# Design review of a minibinder against a MarR-family regulator

The target was a MarR-family DNA-binding transcriptional regulator from Actinomycetes.

Target sequence: MTDEPAHRDDDGDDDRDHDAYSCARAWVALSTAHALVTDRLSAALTESCGLSMNDFEVLLRLNRVAPPGLRLGDLQPAVRLSQPSLSRMIARLAYRGLVRRERDPDDGRSVLISITEAGAAQLRRAAPVHADTLREVLLDRLTPAEHDSLAAVLDRVAGISPVGPPETRSDQI

Starting binder: MTLDEELVEKLSKYSGFSKEEVRKVVENLKSDEGFLLFMFLARVYEKGSEEWKDYFRRAMREKLKELIEELKQ

Backbone model:
Amino acid sequence: MTDEPAHRDDDGDDDRDHDAYSCARAWVALSTAHALVTDRLSAALTESCGLSMNDFEVLLRLNRVAPPGLRLGDLQPAVRLSQPSLSRMIARLAYRGLVRRERDPDDGRSVLISITEAGAAQLRRAAPVHADTLREVLLDRLTPAEHDSLAAVLDRVAGISPVGPPETRSDQI
Amino acid sequence: MTLDEELVEKLSKYSGFSKEEVRKVVENLKSDEGFLLFMFLARVYEKGSEEWKDYFRRAMREKLKELIEELKQ
């Protein structure tokens, strides 16, 4: 009910325009930072392990799944690729011996994709490269308080951490 | 050694929780992001400067304790 006499809006562009600019600036900053960090991660993985960031994500997903693996459609949410692009990536990983494609015994038209021992070994080599790079490009640039604040606000944006004390959910990280 | 077993070994060593407790947590993680988070915490603790080691050990222990207790329920 109360109209705040918040007269910081007297010059027309104050609170409302600054709020709009702050929102747009935050979006640009988030988008830019994510792109730069992702590019650095991909470059490091490519140079050290011959893996793209998408390759790493697929191998990580498959590593956490017991044989006989996942169908292409079940794997698609782990990466943001069209199904044809994902199919080509899986074919390339299979050619390199890092994944295996096998006919689903319950559905002869479906293919199951699983990680090979060589793929698991490559993932094991890639994991420290990923972590070390992320430490250099993100962790070392912010204070602990800034990391806490960043995580909290971004969790709210993603719908992970509601306002106030977090819900107690055993299935959350 | 597998990536999962390597992670269990490191988390147990650095946090002080038993391998059995840590393995159960790792096996029941619901997301790839959770797995990556623990890999990151273990690595930065292992390679981090002394100023950061207490911070990361506490973060690691708090999250492991939370998940261990949730698995008992």

All structures and binding effects described here were predicted, and none was measured.

## Helix 3 and its neighbours

The first step put glutamine in place of Gly34, proline in place of Leu36 and tyrosine in place of the binder's Phe56. On the target, Gly34 had grazed Ile173, Leu36 had rested against Phe56 and Leu60, and the binder's phenylalanine had met Leu139. The prediction for the three together: a far worse binder. No reliable complex emerged. Proline probably disrupted helix 3, although its effect was not isolated.

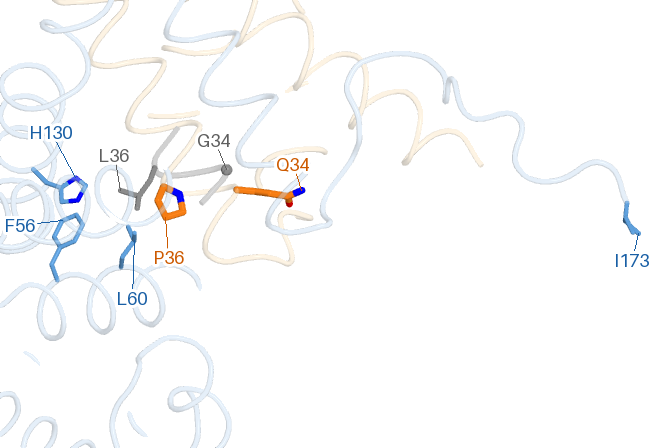
Proline in place of Leu36 and glutamine in place of Gly34, old side chains gray and new orange, with target Phe56, Leu60, His130 and Ile173 in blue. In every panel, a dashed line is a polar contact in that particular model; the text counts only contacts that most of the models share.

Next came serine in place of Leu36, tyrosine in place of Val44 and glutamine in place of Glu70. Leu36 had covered target Phe56 and Leu60, Val44 had met target Arg135 and Leu139, and Glu70 had no stable partner. The set was a large predicted loss for binding. The binder could not be placed with confidence, perhaps because small, polar serine left a hydrophobic patch uncovered.

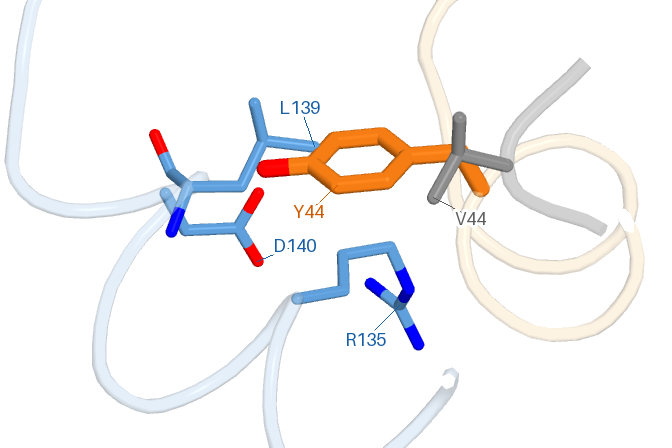
Tyrosine in place of Val44, overlaid on the parent's pose, with target Arg135, Leu139 and Asp140.

Phenylalanine in place of Val44 then changed the contact with target Arg135 and Leu139 on its own. With this mutation applied, predicted binding was enhanced, and the variant became the parent. The ring kept both partners and added target Ala131, while binder Phe40 gave up target Arg135 and Leu139 and gained His130. The larger side chain likely filled this surface better than valine.

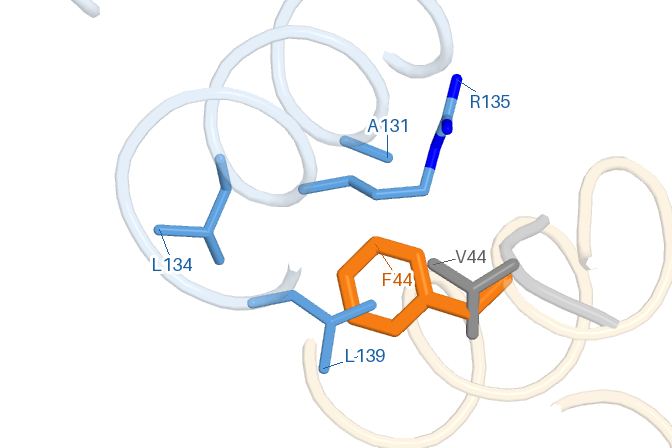
Phenylalanine in place of Val44, with target Ala131, Leu134, Arg135 and Leu139.

## Helix 1 and the surface around target Asn63 and Arg64

The following step combined lysine in place of Leu3, valine in place of Leu37 and tryptophan in place of Lys63. Leu3 had leaned on target Leu123, and the other two on target Ile173. Against the parent, the variant lost heavily on predicted affinity. The binder shifted: Lys3 only brushed target Asn63, Val37 had no lasting contact, Trp63 lay against target Val163, and Met1 lost its backbone hydrogen bond to target Arg124. Putting a charge at a hydrophobic contact may have contributed.

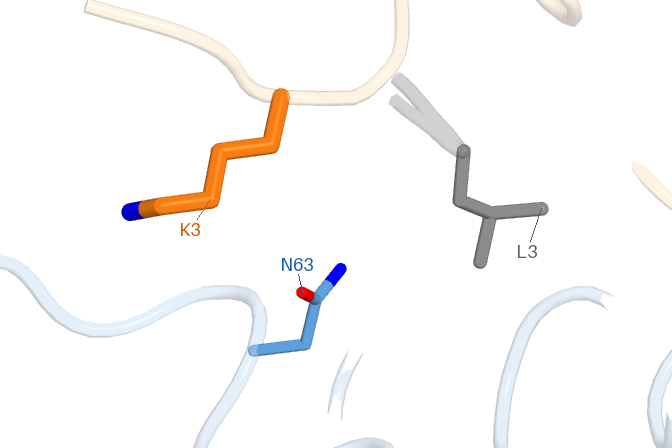
Lysine in place of Leu3, with the parent overlaid on the new pose, beside target Asn63.

Tyrosine in place of Met1, lysine in place of Glu6 and isoleucine in place of Lys30 were tried together. Met1 and Glu6 had held target Arg124 through a backbone hydrogen bond and a salt bridge, respectively, and Lys30 had skimmed target Arg64 and Ile173. The computed result: a much worse binder. There was no trustworthy pose to inspect, but reversing the charge beside that Arg124 plausibly turned attraction into repulsion.

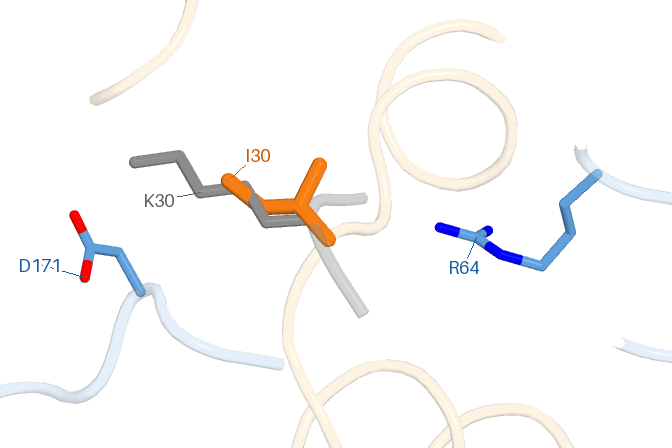
Isoleucine in place of Lys30, overlaid on the parent's pose, with target Arg64 and Asp171.

Another step put glutamate in place of Asp4, asparagine in place of Ser31 and lysine in place of Arg43. On the target, Asp4 had hydrogen-bonded to Asn63, Ser31 had made a backbone hydrogen bond to Arg64, and Arg43 had touched Ala131 and paired with Asp132. The combination was a severe loss for modelled binding. It gave no dependable structure. Every charge was preserved, so side-chain length or hydrogen-bond geometry may have mattered.

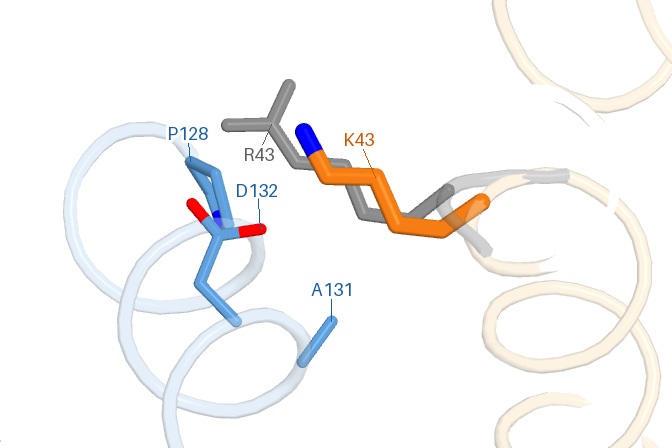
Lysine in place of Arg43, with target Pro128, Ala131 and Asp132.

Asparagine in place of Asp4 came with tyrosine in place of Phe35 and leucine in place of Met39. Asp4 had bonded to target Asn63, Phe35 had lain against target Leu60 and Arg64, and Met39 against target Ala127. With these applied, binding was predicted to be enhanced, and all three were carried forward. Asn4 kept its hydrogen bond, Tyr35 retained the ring's packing and added a second bond to target Asn63, and Leu39 only grazed target Leu60 and Ala127. The new hydroxyl offered a plausible explanation, though it was never tested alone.

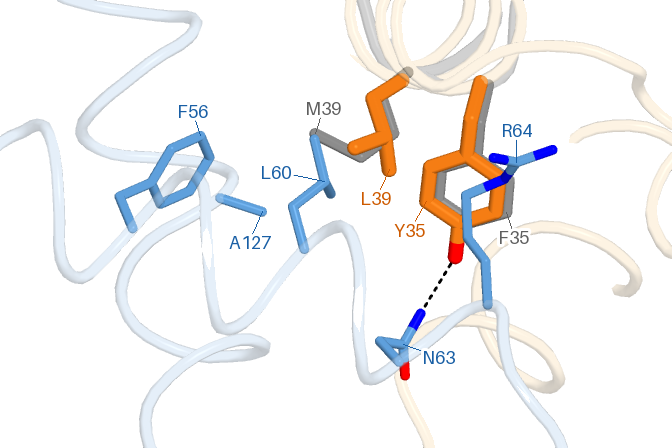
Tyrosine in place of Phe35 and leucine in place of Met39, with target Phe56, Leu60, Asn63, Arg64 and Ala127.

The next mutations were tryptophan in place of Glu6, glutamate in place of Asp32 and aspartate in place of Glu70. Glu6 had paired with target Arg124, Asp32 had touched target Arg61 and paired with Arg64, and Glu70 had sat near the like-charged target Asp171. Against the parent, this variant lost by a wide margin on computed affinity. Trp6 rested on target Arg124 without a salt bridge, while Glu32 bridged to both target Arg61 and Arg64. Losing the charge pair at position 6 may have outweighed the added contacts.

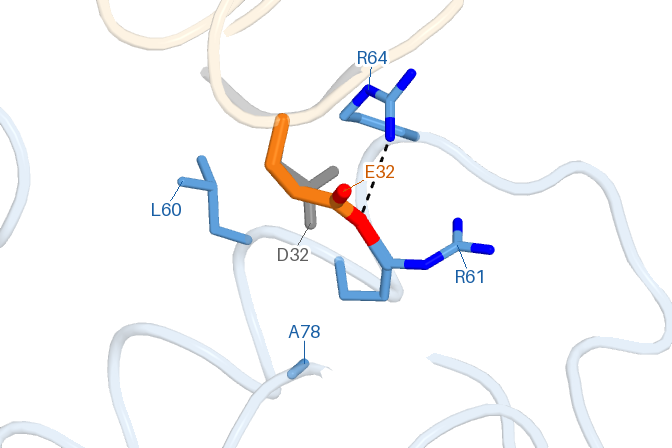
Glutamate in place of Asp32, with target Leu60, Arg61, Arg64 and Ala78.

## The face of helix 3 and its preceding loop

One step joined asparagine in place of Ser31, isoleucine in place of Phe40 and methionine in place of Phe44. On the target, Ser31 had bonded to Arg64, Phe40 had contacted His130, Ala131 and Leu134, and Phe44 had covered Ala131, Arg135 and Leu139. The prediction: essentially no change in binding, so the parent stayed. Asn31 only brushed target Arg64, Ile40 kept just target Leu134, and Met44 reached target Leu134, Arg135 and Leu139. Long, flexible methionine seemed able to stand in for the ring.

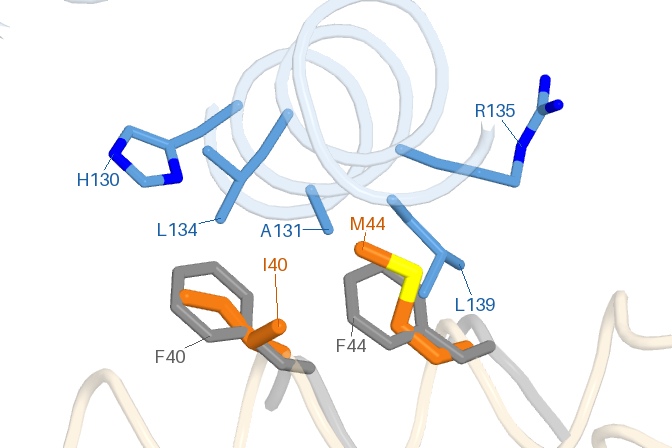
Methionine in place of Phe44 and isoleucine in place of Phe40, with target His130, Ala131, Leu134, Arg135 and Leu139.

Glutamate in place of Tyr35, isoleucine in place of Leu36 and glutamine in place of Glu70 followed. Tyr35 had engaged target Leu60, Asn63 and Arg64, Leu36 had covered target Phe56 and Leu60, and Glu70 had been near target Asp171. The trio was a large loss for predicted binding. No credible pose resulted. Placing a charge and a differently branched side chain against target Leu60 probably spoiled the hydrophobic fit.

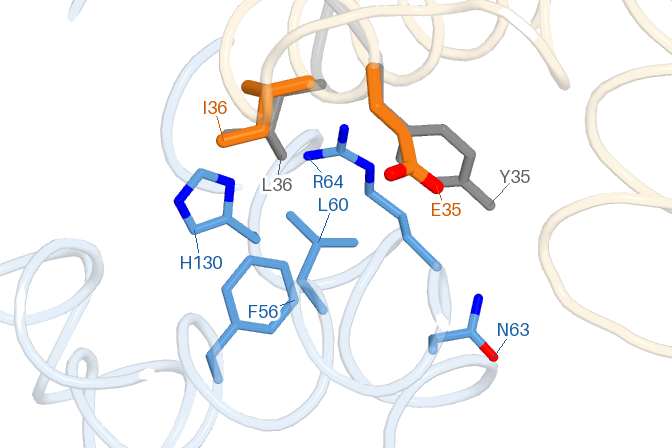
Glutamate in place of Tyr35 and isoleucine in place of Leu36, with target Phe56, Leu60, Asn63, Arg64 and His130.

Then came aspartate in place of both Asn4 and Ser31, with lysine in place of Tyr35. Asn4 and Tyr35 had hydrogen-bonded to target Asn63 and Ser31 to target Arg64, while the ring had rested on target Leu60 and Arg64. With these applied, expected binding was sharply reduced. All three hydrogen bonds disappeared, and Lys35 packed only against target Arg64. The combined loss of polar and ring contacts was the likely cause.

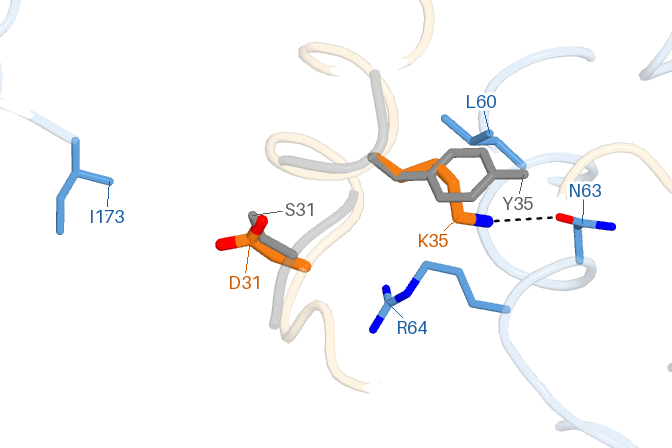
Lysine in place of Tyr35 and aspartate in place of Ser31, with target Leu60, Asn63, Arg64 and Ile173.

Asparagine in place of Phe40 was tried alone, where the ring had met target His130, Ala131 and Leu134. Against the parent, the variant roughly tied on predicted affinity and was not kept. Asn40 made only glancing contact with those residues, and binder Tyr55 gained packing against target Asp148. Despite its several neighbours, the ring apparently gave little net benefit.

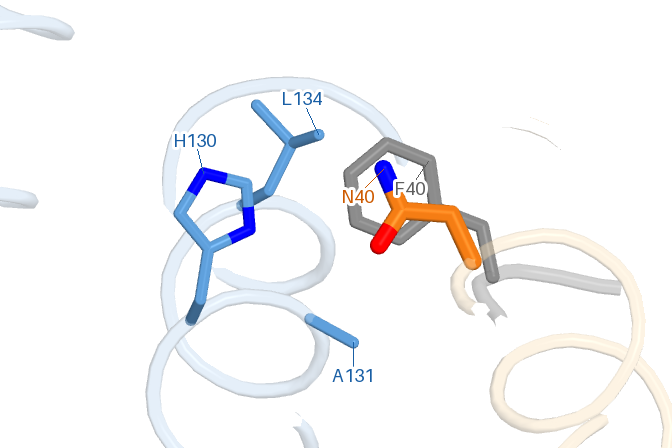
Asparagine in place of Phe40, with target His130, Ala131 and Leu134.

## The flanking helices 1 and 4

Lysine in place of Glu6 was next combined with leucine in place of Glu66 and histidine in place of Glu70. Glu6 had paired with target Arg124, Glu66 had skimmed target Thr168, Arg169 and Ser170, and Glu70 had lain near target Asp171. The modelled outcome: a far worse binder. Its placement was too uncertain to interpret. The loss fitted a need for the Glu6 salt bridge, although removing three acids also changed the binder's overall charge.

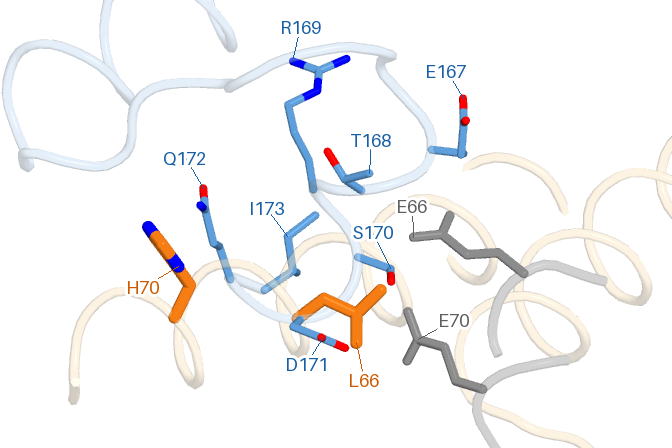
Leucine in place of Glu66 and histidine in place of Glu70, overlaid on the parent's pose, with target Glu167 through Ile173.

Asparagine in place of Phe40 returned alongside glutamate in place of both Trp52 and Ala59. Phe40 had touched target His130, Ala131 and Leu134, Trp52 had lain on target Leu139 and Pro144, and Ala59 had no regular partner. The set was a predicted gain for binding and became the parent. Asn40 rested on target Ala131, and Glu52 formed a salt bridge with target Arg135. Since Asn40 alone had been neutral, that bridge was a likely contributor, even though Glu52 and Glu59 approached like charges at target Asp140 and Asp148, respectively.

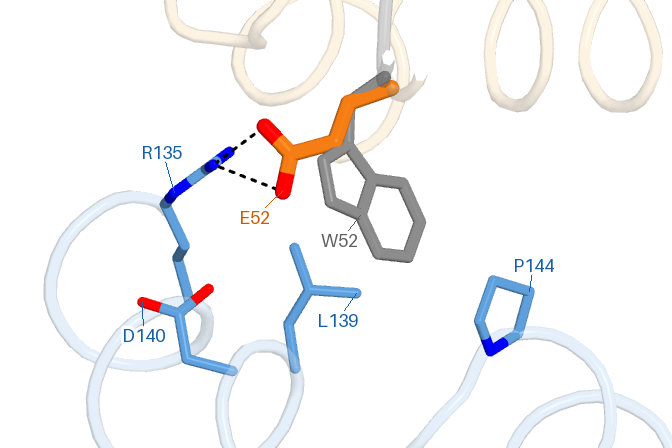
Glutamate in place of Trp52, with target Arg135, Leu139, Asp140 and Pro144.

Phenylalanine in place of Leu3 altered a side chain that had lain against target Leu123 and Arg124. With it applied, computed binding was about maintained, and the parent was retained. The ring added target Asn63 and Ala127 to those contacts, but binder Met1 lost its backbone bond to target Arg124. The gains and the loss may have cancelled.

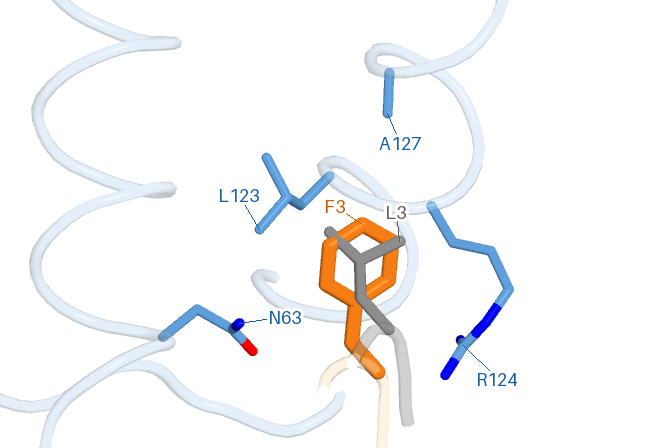
Phenylalanine in place of Leu3, with target Asn63, Leu123, Arg124 and Ala127.

## The target surface from Ala131 to Leu139

A further step put phenylalanine in place of Lys30, isoleucine in place of Phe44 and threonine in place of Glu52. On the target, Lys30 had grazed Arg64, Phe44 had covered Ala131, Leu134, Arg135 and Leu139, and Glu52 had paired with Arg135. Against the parent, the variant lost badly on predicted affinity. In a shifted pose, Phe30 made a backbone bond to target Arg64 and met target Ile173, but Ile44 kept only target Arg135 and Thr52 had no stable contact. Thinner packing and the missing salt bridge probably both counted.

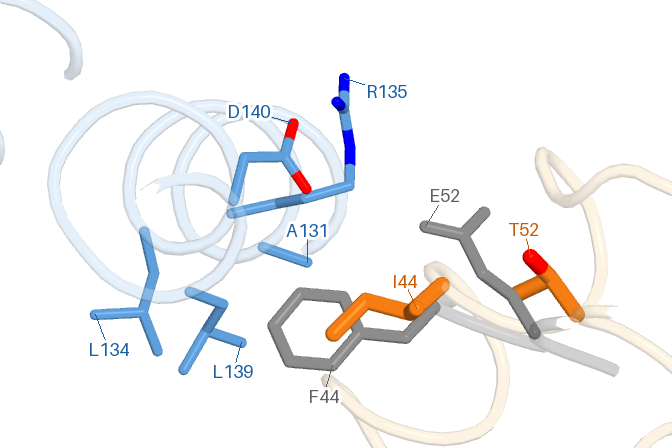
Isoleucine in place of Phe44 and threonine in place of Glu52, with target Ala131, Leu134, Arg135, Leu139 and Asp140.

Aspartate in place of both Asn4 and Arg43 came with isoleucine in place of Met60. Asn4 had bonded to target Asn63, Arg43 had lain along target Pro128 and Ala131 while pairing with Asp132, and Met60 had no consistent contact. The prediction: a worse binder. The pose moved, Asp4 only brushed target Asn63, and Ile60 still lacked a partner. Asp43 kept target Ala131 but presumably repelled Asp132, even as binder Lys47 took over the salt bridge.

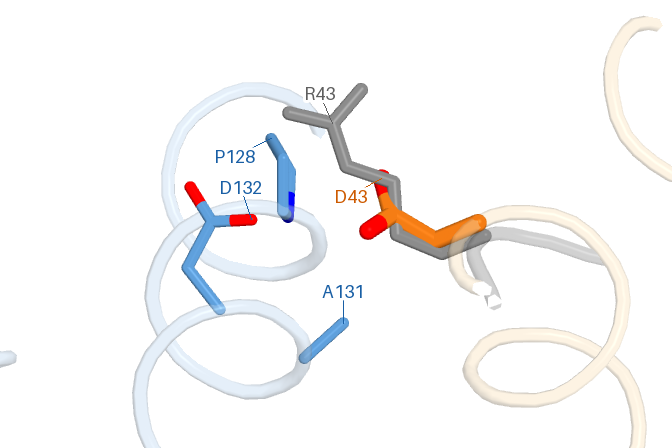
Aspartate in place of Arg43, with target Pro128, Ala131 and Asp132.

Aspartate in place of Asn4 was also tried with valine in place of Phe44 and alanine in place of the binder's Phe56. Asn4 had bonded to target Asn63, and both rings had met target Leu139, with Phe44 also covering target Ala131, Leu134 and Arg135. The combination was a loss for predicted binding. Asp4 and Val44 scarcely reached target Asn63 and Leu139, respectively, Ala56 made no lasting contact, and Ser31 lost its bond to target Arg64. The smaller side chains likely left the hydrophobic surface underfilled.

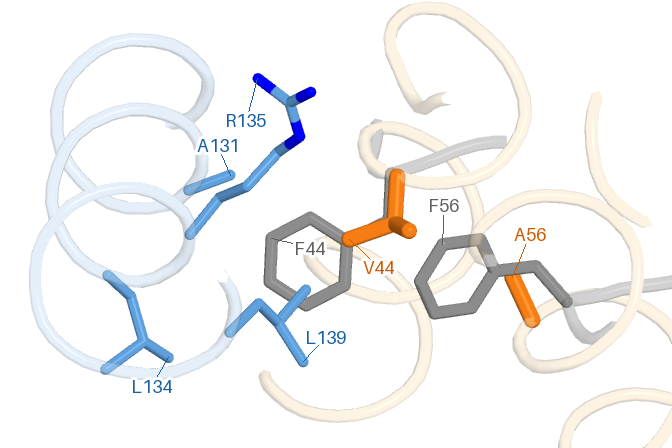
Valine in place of Phe44 and alanine in place of binder Phe56, with target Ala131, Leu134, Arg135 and Leu139.

## The interface as a whole

The best design carried Asn4, Tyr35, Leu39, Asn40, Phe44, Glu52 and Glu59. It was predicted to bind far better than the starting binder, with a confidently modelled interface.

Final binder: MTLNEELVEKLSKYSGFSKEEVRKVVENLKSDEGYLLFLNLARFYEKGSEEEKDYFRREMREKLKELIEELKQ

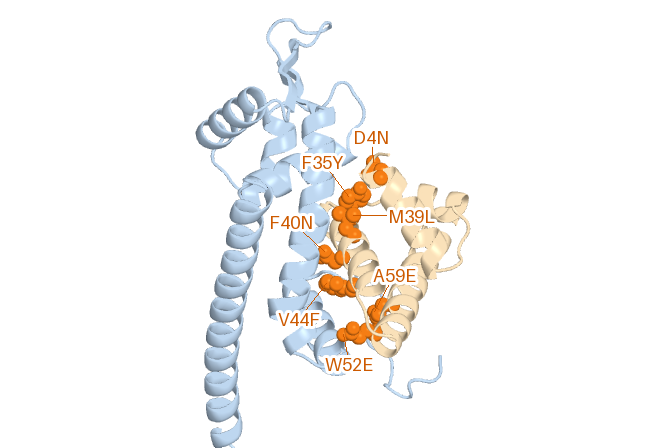
The whole final complex, target pale blue and binder pale orange, with side chains that differ from the start as orange spheres.

The predictions favored two hydrophobic anchors on binder helix 3. One was a large nonpolar side chain at position 44, spanning target Ala131 to Leu139 with support from binder Phe56. Phenylalanine at 44 was the only mutation to improve predicted binding alone. Methionine appeared tolerable, while variants with valine or isoleucine fared worse. The other anchor was Tyr35 with Leu36, over target Leu60 and Phe56, where every variant that charged position 35 or replaced Leu36 did far worse. Positions 3 and 40 were more forgiving, accepting phenylalanine and asparagine, respectively.

Around these anchors, the predictions favored neutral hydrogen-bonding groups at binder positions 4 and 35 for target Asn63, along with complementary charges: Glu6 for target Arg124, Asp32 for target Arg61 and Arg64, Arg43 for target Asp132, and Glu52 for target Arg135. They argued against reversing the charge at 6 or 43, returning an acid to position 4, shrinking the rings over target Leu139, or putting proline in helix 3. Most of these preferences came from grouped mutations, so each position's share remained an inference.